# A nanobody against a metal-dependent hydrolase

A glutamate projects from a helix of the target, where the starting nanobody's CDR2 loop meets it with backbone and side-chain hydrogen bonds. The target is an endonuclease/exonuclease/phosphatase family metal-dependent hydrolase from Actinomycetota, and the site spans this helix and the loops beside it. All structures and binding outcomes here are computed, and none is measured.

Target sequence: MSWNLWWRFGDWQARRRAILAVLAAAQPDLCGLQEVWADRDANLAEWLAGELGMHWAWGPAGEQQGWHDRIGDPSVDFGVAILSRWPIREPHVAELPDDASRPALSALIDAPHATVPFVTTHLSSMPWHSGRRIRQLTWLAEHAATRSVDAHPPVVTGDFNAMPDSDEIRRFQGVLTEPAYPGLSFIDAWRFADPADPGFTWDRRNPAVAVGPVPSARIDYVHIGLRWHGPGQVRSVRLAGTEPVDGVWPSDHAAVVADLSEA

Starting nanobody: QVQLQESGGGLVQPGGSLRLSCTASESILSLISVGWYRQISGKERELVARIYIISELTDYSDSVKGRFTITRDNTKNTVYLQMNSLKRGDTAVYYCNAVAPKFGRFQQIWGQGTQVTVSS

Numbering runs sequentially along each chain and follows no antibody scheme. Each trial mutates the reference, meaning the best design so far, and is compared with it.

## The helix and the neighboring loops

Trial 1 is R50Y+R105D. Binder R50 in CDR2 rests on target T146, while R105 in CDR3 hydrogen-bonds to the backbone of target D150 and lies against the like-charged target R227. The variant ranks about level with the starting design, which remains the reference. Y50 keeps the T146 contact and D105 forms a salt bridge with R227, but the D150 bond disappears and neighboring contacts shift. Gains and losses may cancel.

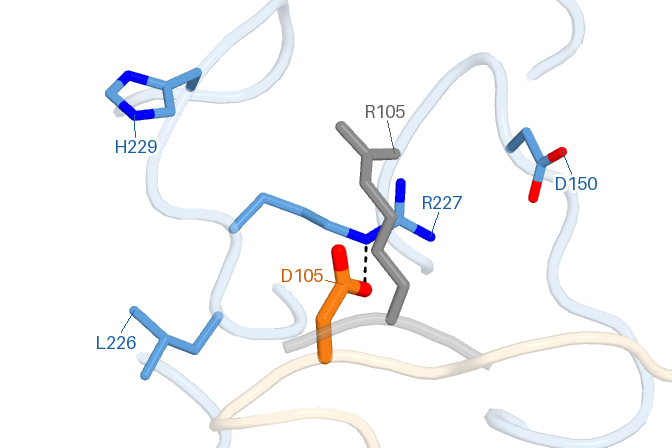
R105D beside target D150 and R227, with the old side chain in gray, the new one in orange and target residues in blue. Throughout, dashed lines are the polar contacts of just the one model drawn; the text goes by what most predictions agree on, which may be fewer bonds.

Trial 2, V99M, changes a CDR3 valine that sits against target T146. The result is a poorer predicted binder. No reliable pose emerges, so it is only an inference that the longer methionine crowds the helix.

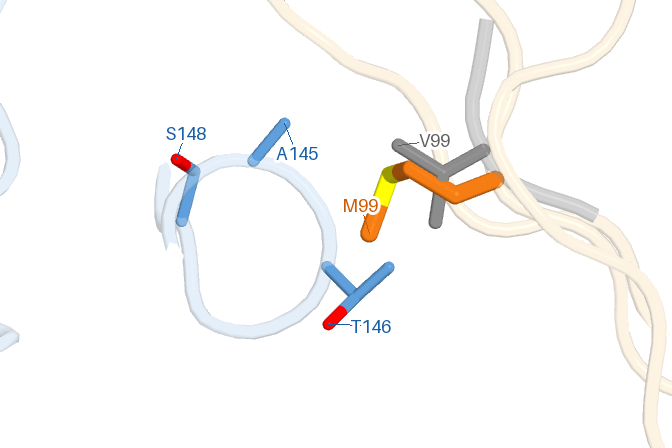
V99M with target A145, T146 and S148.

Trial 3 makes I54L in CDR2, where the isoleucine touches target Y181 and its backbone hydrogen-bonds to target E142, the helix glutamate. The ranking is essentially unchanged, and isoleucine stays. Leucine preserves both interactions and also reaches target T138. A bond made by the backbone plausibly survives an exchange of similar side chains.

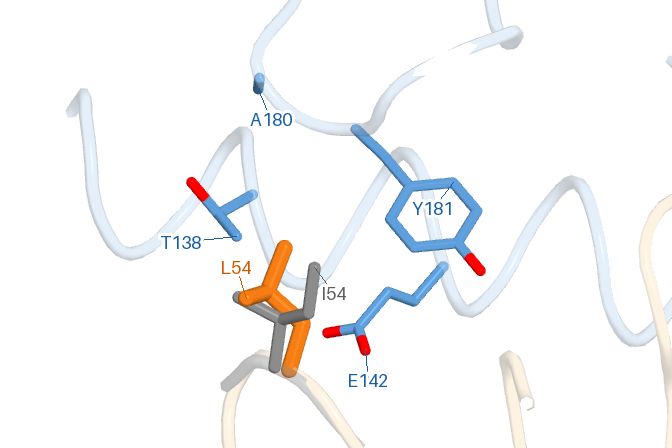
I54L among target T138, E142 and Y181.

Trial 4 is Y52S. This CDR2 tyrosine lies across target W139, E142, H143 and T146 and hydrogen-bonds to H143. The mutant underperforms badly in silico and cannot be placed with confidence. Serine has a hydroxyl too, but without the ring it probably neither covers the helix nor reaches the histidine.

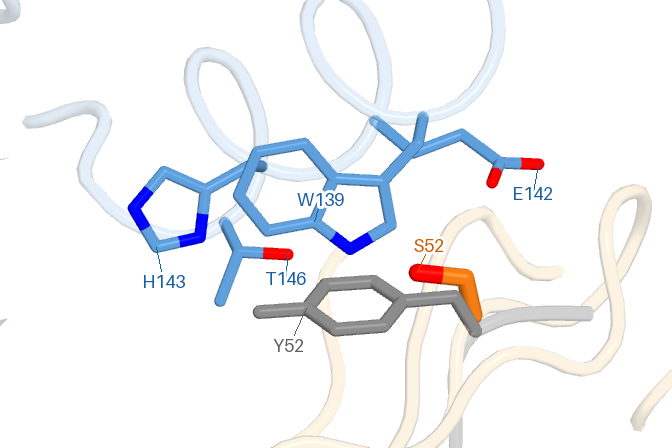
Y52S facing target W139, E142, H143 and T146.

Trial 5 combines L57S+R105P. Binder L57 in CDR2 contacts target P97 and W139, and binder R105 contacts target D150 and R227. The pair ranks far lower, with no dependable pose. Serine removes nonpolar surface and proline constrains the backbone, but this trial cannot separate their effects.

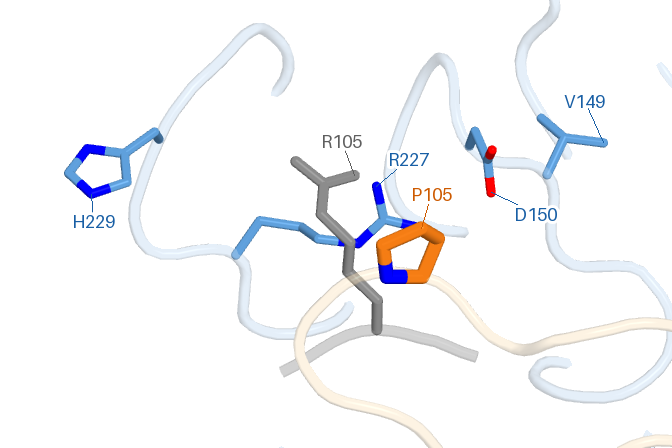
R105P near target V149, D150, R227 and H229.

Trial 6, L57D, changes only the leucine that lies on target P97 and W139. It is far inferior by the score, and its placement is uncertain. A likely cause is the cost of stripping water from a carboxylate next to the nonpolar rings of proline and tryptophan.

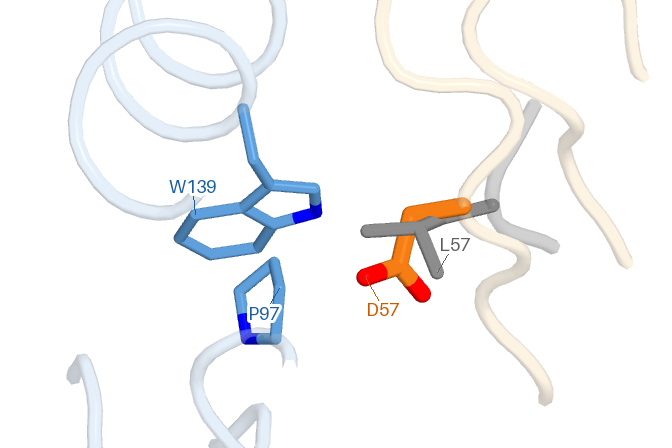
L57D beside target P97 and W139.

Trial 7 is S33G+S55T. Binder S33 in CDR1 hydrogen-bonds to target T146, while S55 in CDR2 touches target W139 and bonds to target E142 through both backbone and side chain. The variant performs about as well as the reference and is not kept. G33 only grazes T146, but binder R50 now hydrogen-bonds there, perhaps compensating. T55 retains the hydroxyl and the E142 bonds, and adds contact with target T138.

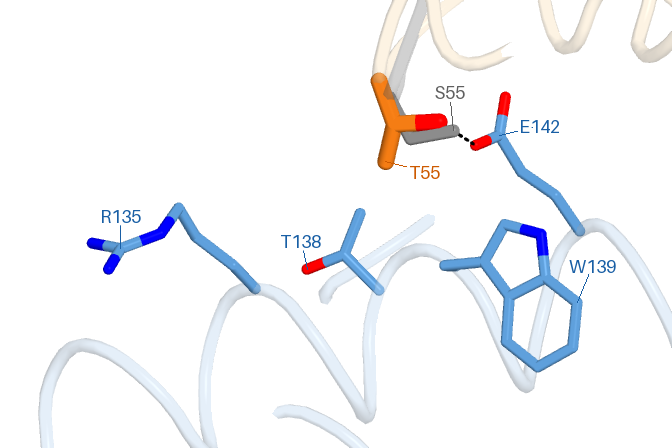
S55T with target R135, T138, W139 and E142.

Trial 8 makes I32V+Y52F. Binder I32 in CDR1 leans on target E142 and A145, and binder Y52 covers the helix while bonding to target H143. This design ranks lower and yields no trustworthy pose. One mutation trims a carbon and the other removes a hydroxyl, and either loss could be responsible.

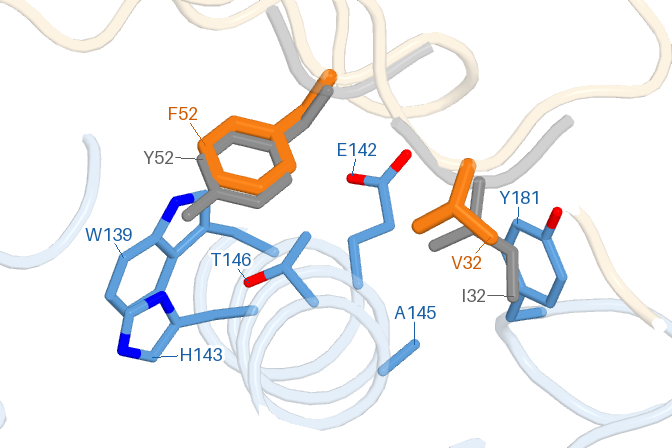
Y52F and I32V with target W139, E142, H143, A145 and T146.

## CDR3 and the loops around target G183 and W228

Trial 9 is P101R+G104D, both in CDR3. P101 has no persistent contact with the target, and G104 only brushes target L226 and R227. The variant is a far better predicted binder and becomes the reference, so both mutations carry forward. R101 now rests on target G183. D104 lies against target R227 and W228 and hydrogen-bonds to the W228 backbone, while the unchanged binder F103 also settles on W228. CDR3 appears to recruit surface it scarcely used before, and an acidic side chain may suit the neighborhood of R227. Neither mutation is tested alone, so the credit belongs to the pair.

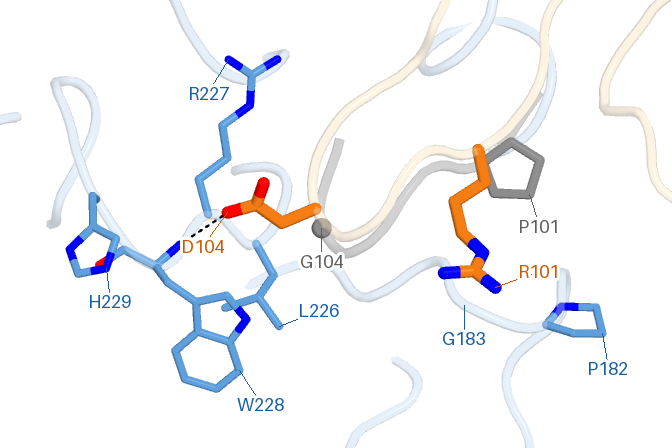
G104D and P101R near target G183, L226, R227 and W228.

## CDR2 and its surroundings

Trial 10, I54K, replaces the isoleucine that touches target Y181 and bonds through its backbone to target E142. The score hardly moves, and the reference stands. Lysine keeps that bond and lies along target T138, Y181 and P182. Its hydrocarbon stem probably stands in for isoleucine, much as leucine does.

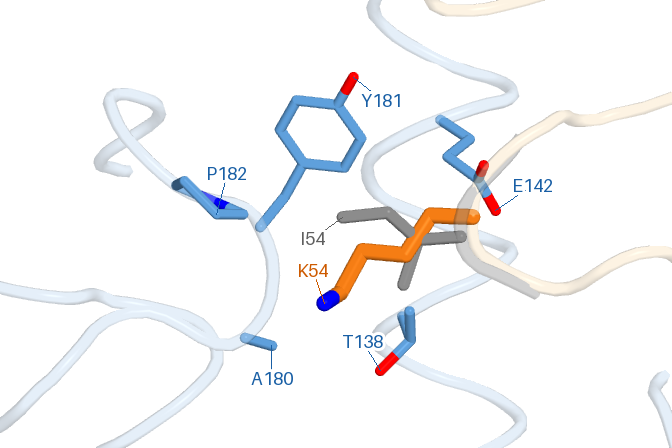
I54K among target T138, E142, Y181 and P182.

Trial 11 makes L57A, shortening the side chain that meets target P97 and W139. It outperforms the reference in silico and is carried forward. Alanine keeps the W139 contact and gives up P97, while binder S55 gains contact with target T138. A small nonpolar group may let CDR2 sit more comfortably on the helix, without the charge that aspartate brings to this position.

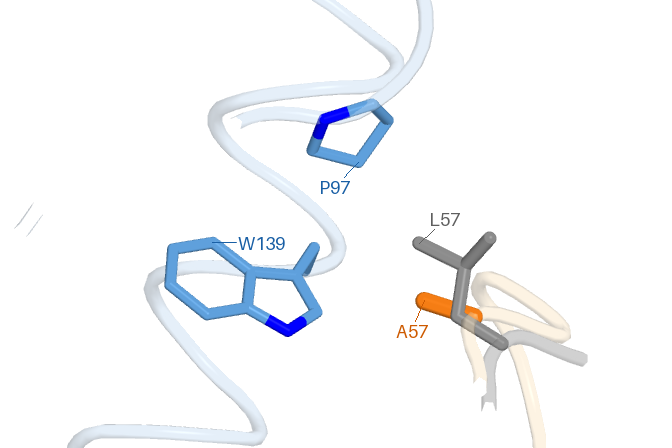
L57A beside target P97 and W139.

Trial 12 is D59G, which removes a CDR2 side chain hydrogen-bonded to target H92. The mutant ranks higher and becomes the reference. G59 makes no lasting target contact, and binder Y52 loses its contact with target T146, so the contacts do not explain the gain. Removing a charge or freeing the backbone might contribute.

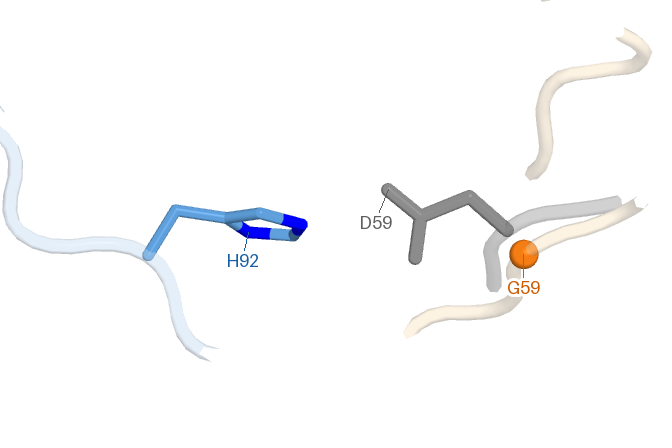
D59G with target H92.

## Contacts across the three CDRs

Trial 13 makes R105P by itself. In the current reference, binder R105 lies against target D150 and R227. The mutant is a much poorer predicted binder. Proline touches only D150, binder F103 leaves target W228, and binder R101 slides from target G183 to P182. Binder L31 also loses its backbone bond to target Y181, although binder D104 gains a salt bridge with R227. Such widespread changes suggest that proline distorts CDR3. It may have contributed to the drop in trial 5 as well.

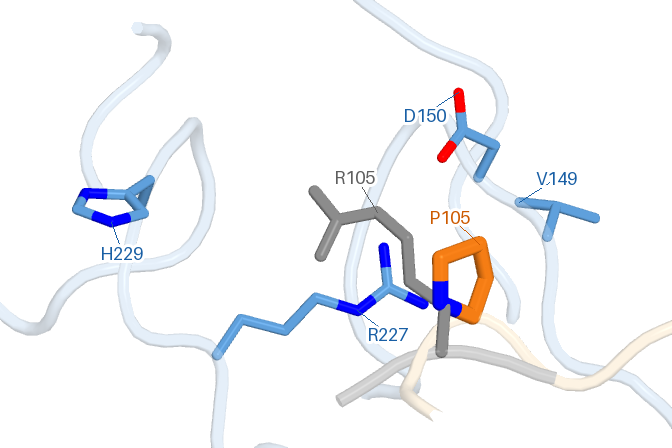
R105P with target D150, R227 and H229.

Trial 14 is Y52F alone. The tyrosine now covers target W139, E142 and H143 and hydrogen-bonds to H143. Phenylalanine is inferior by the score. Its ring keeps that packing and also touches target T146, but the hydrogen bond is gone. Together with Y52S, this suggests that the position needs both the ring and the hydroxyl at its tip.

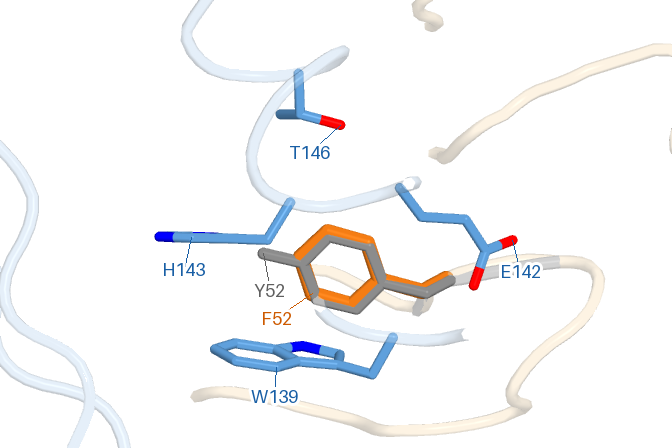
Y52F facing target W139, E142, H143 and T146.

Trial 15, F106W, enlarges a CDR3 ring nestled among target A145, S148 and L184. The design underperforms in silico. Tryptophan retains A145 and L184 but trades S148 for target Y181. The bulkier indole probably has to sit differently in a space that fits phenylalanine.

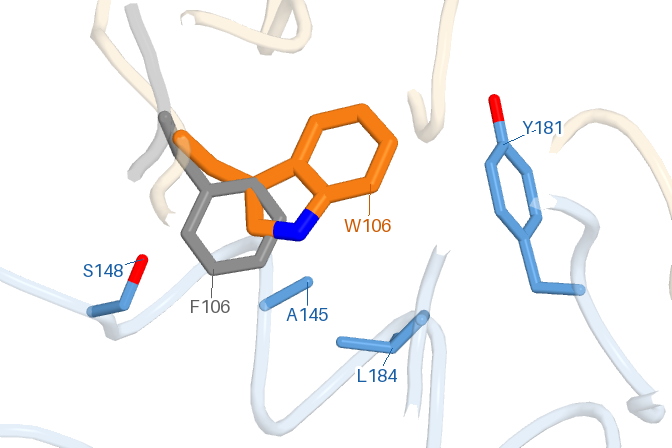
F106W among target A145, S148, Y181 and L184.

Trial 16 makes L31E in CDR1, where the leucine's backbone hydrogen-bonds to target Y181. It ranks lower. That bond persists, and binder R101 gains one to the backbone of target P182, leaving the drop unexplained by contacts. Leucine may help support the shape of its own loop.

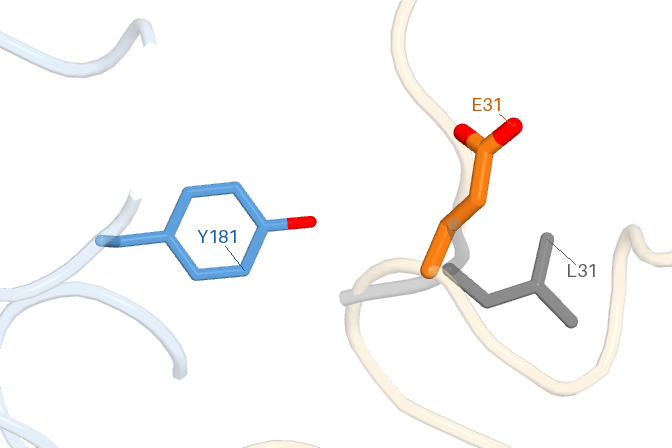
L31E beside target Y181.

Trial 17 is I54E+R105G. Binder I54 touches target T138 and Y181 and bonds through its backbone to target E142, while binder R105 rests on target D150 and R227. The combination is a poorer predicted binder. E54 preserves the isoleucine's contacts, but G105 only skims R227. Binder D104 loses its backbone bond to R227, and binder K102 forms a salt bridge with D150. A negative charge near E142 or a looser CDR3 could be at fault, and neither is isolated.

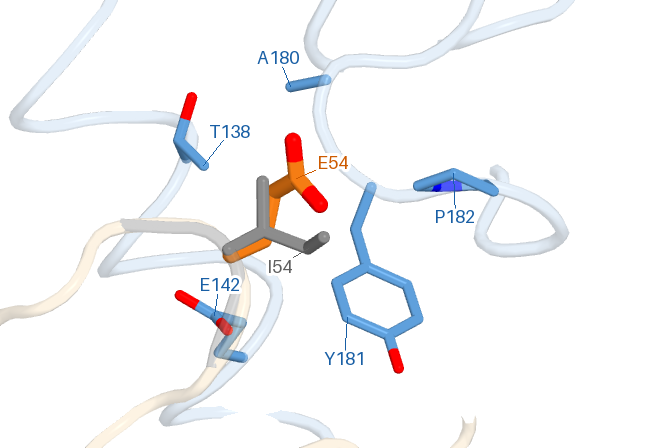
I54E among target T138, E142, Y181 and P182.

## The whole interface

The best design is the reference set in trial 12, carrying L57A+D59G+P101R+G104D. It ranks far higher than the starting nanobody, and its interface is predicted with confidence.

Final nanobody: QVQLQESGGGLVQPGGSLRLSCTASESILSLISVGWYRQISGKERELVARIYIISEATGYSDSVKGRFTITRDNTKNTVYLQMNSLKRGDTAVYYCNAVARKFDRFQQIWGQGTQVTVSS

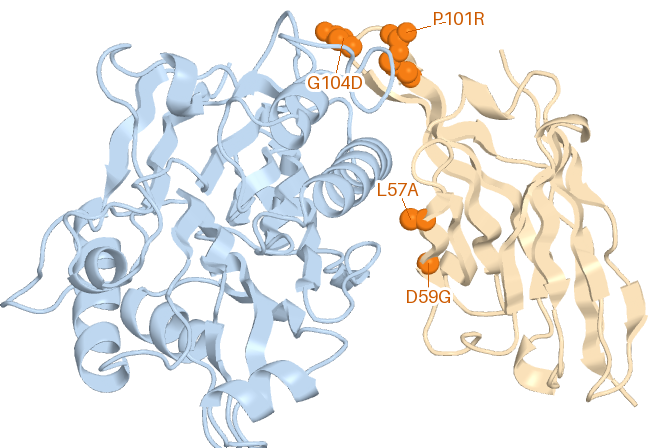
The final complex, with the target in pale blue, the binder in pale orange and side chains that differ from the start as orange spheres.

On the helix, the predictions favor a tyrosine at binder position 52, covering target W139 and bonding to target H143. Next to it, the backbone of binder residues 53 to 55 and a small hydroxyl side chain at 55 hold target E142. Binder position 54 accepts isoleucine, leucine or lysine, whereas 57 does best with alanine and 59 with glycine among the residues tried.

At the neighboring loops, they favor binder R101 and D104 together, reaching target G183, R227 and W228, and a phenylalanine at 106 against target A145 and L184. They argue against aspartate at binder position 57, proline at 105, glutamate at 31, methionine at 99, tryptophan at 106, and loss of either ring or hydroxyl at 52.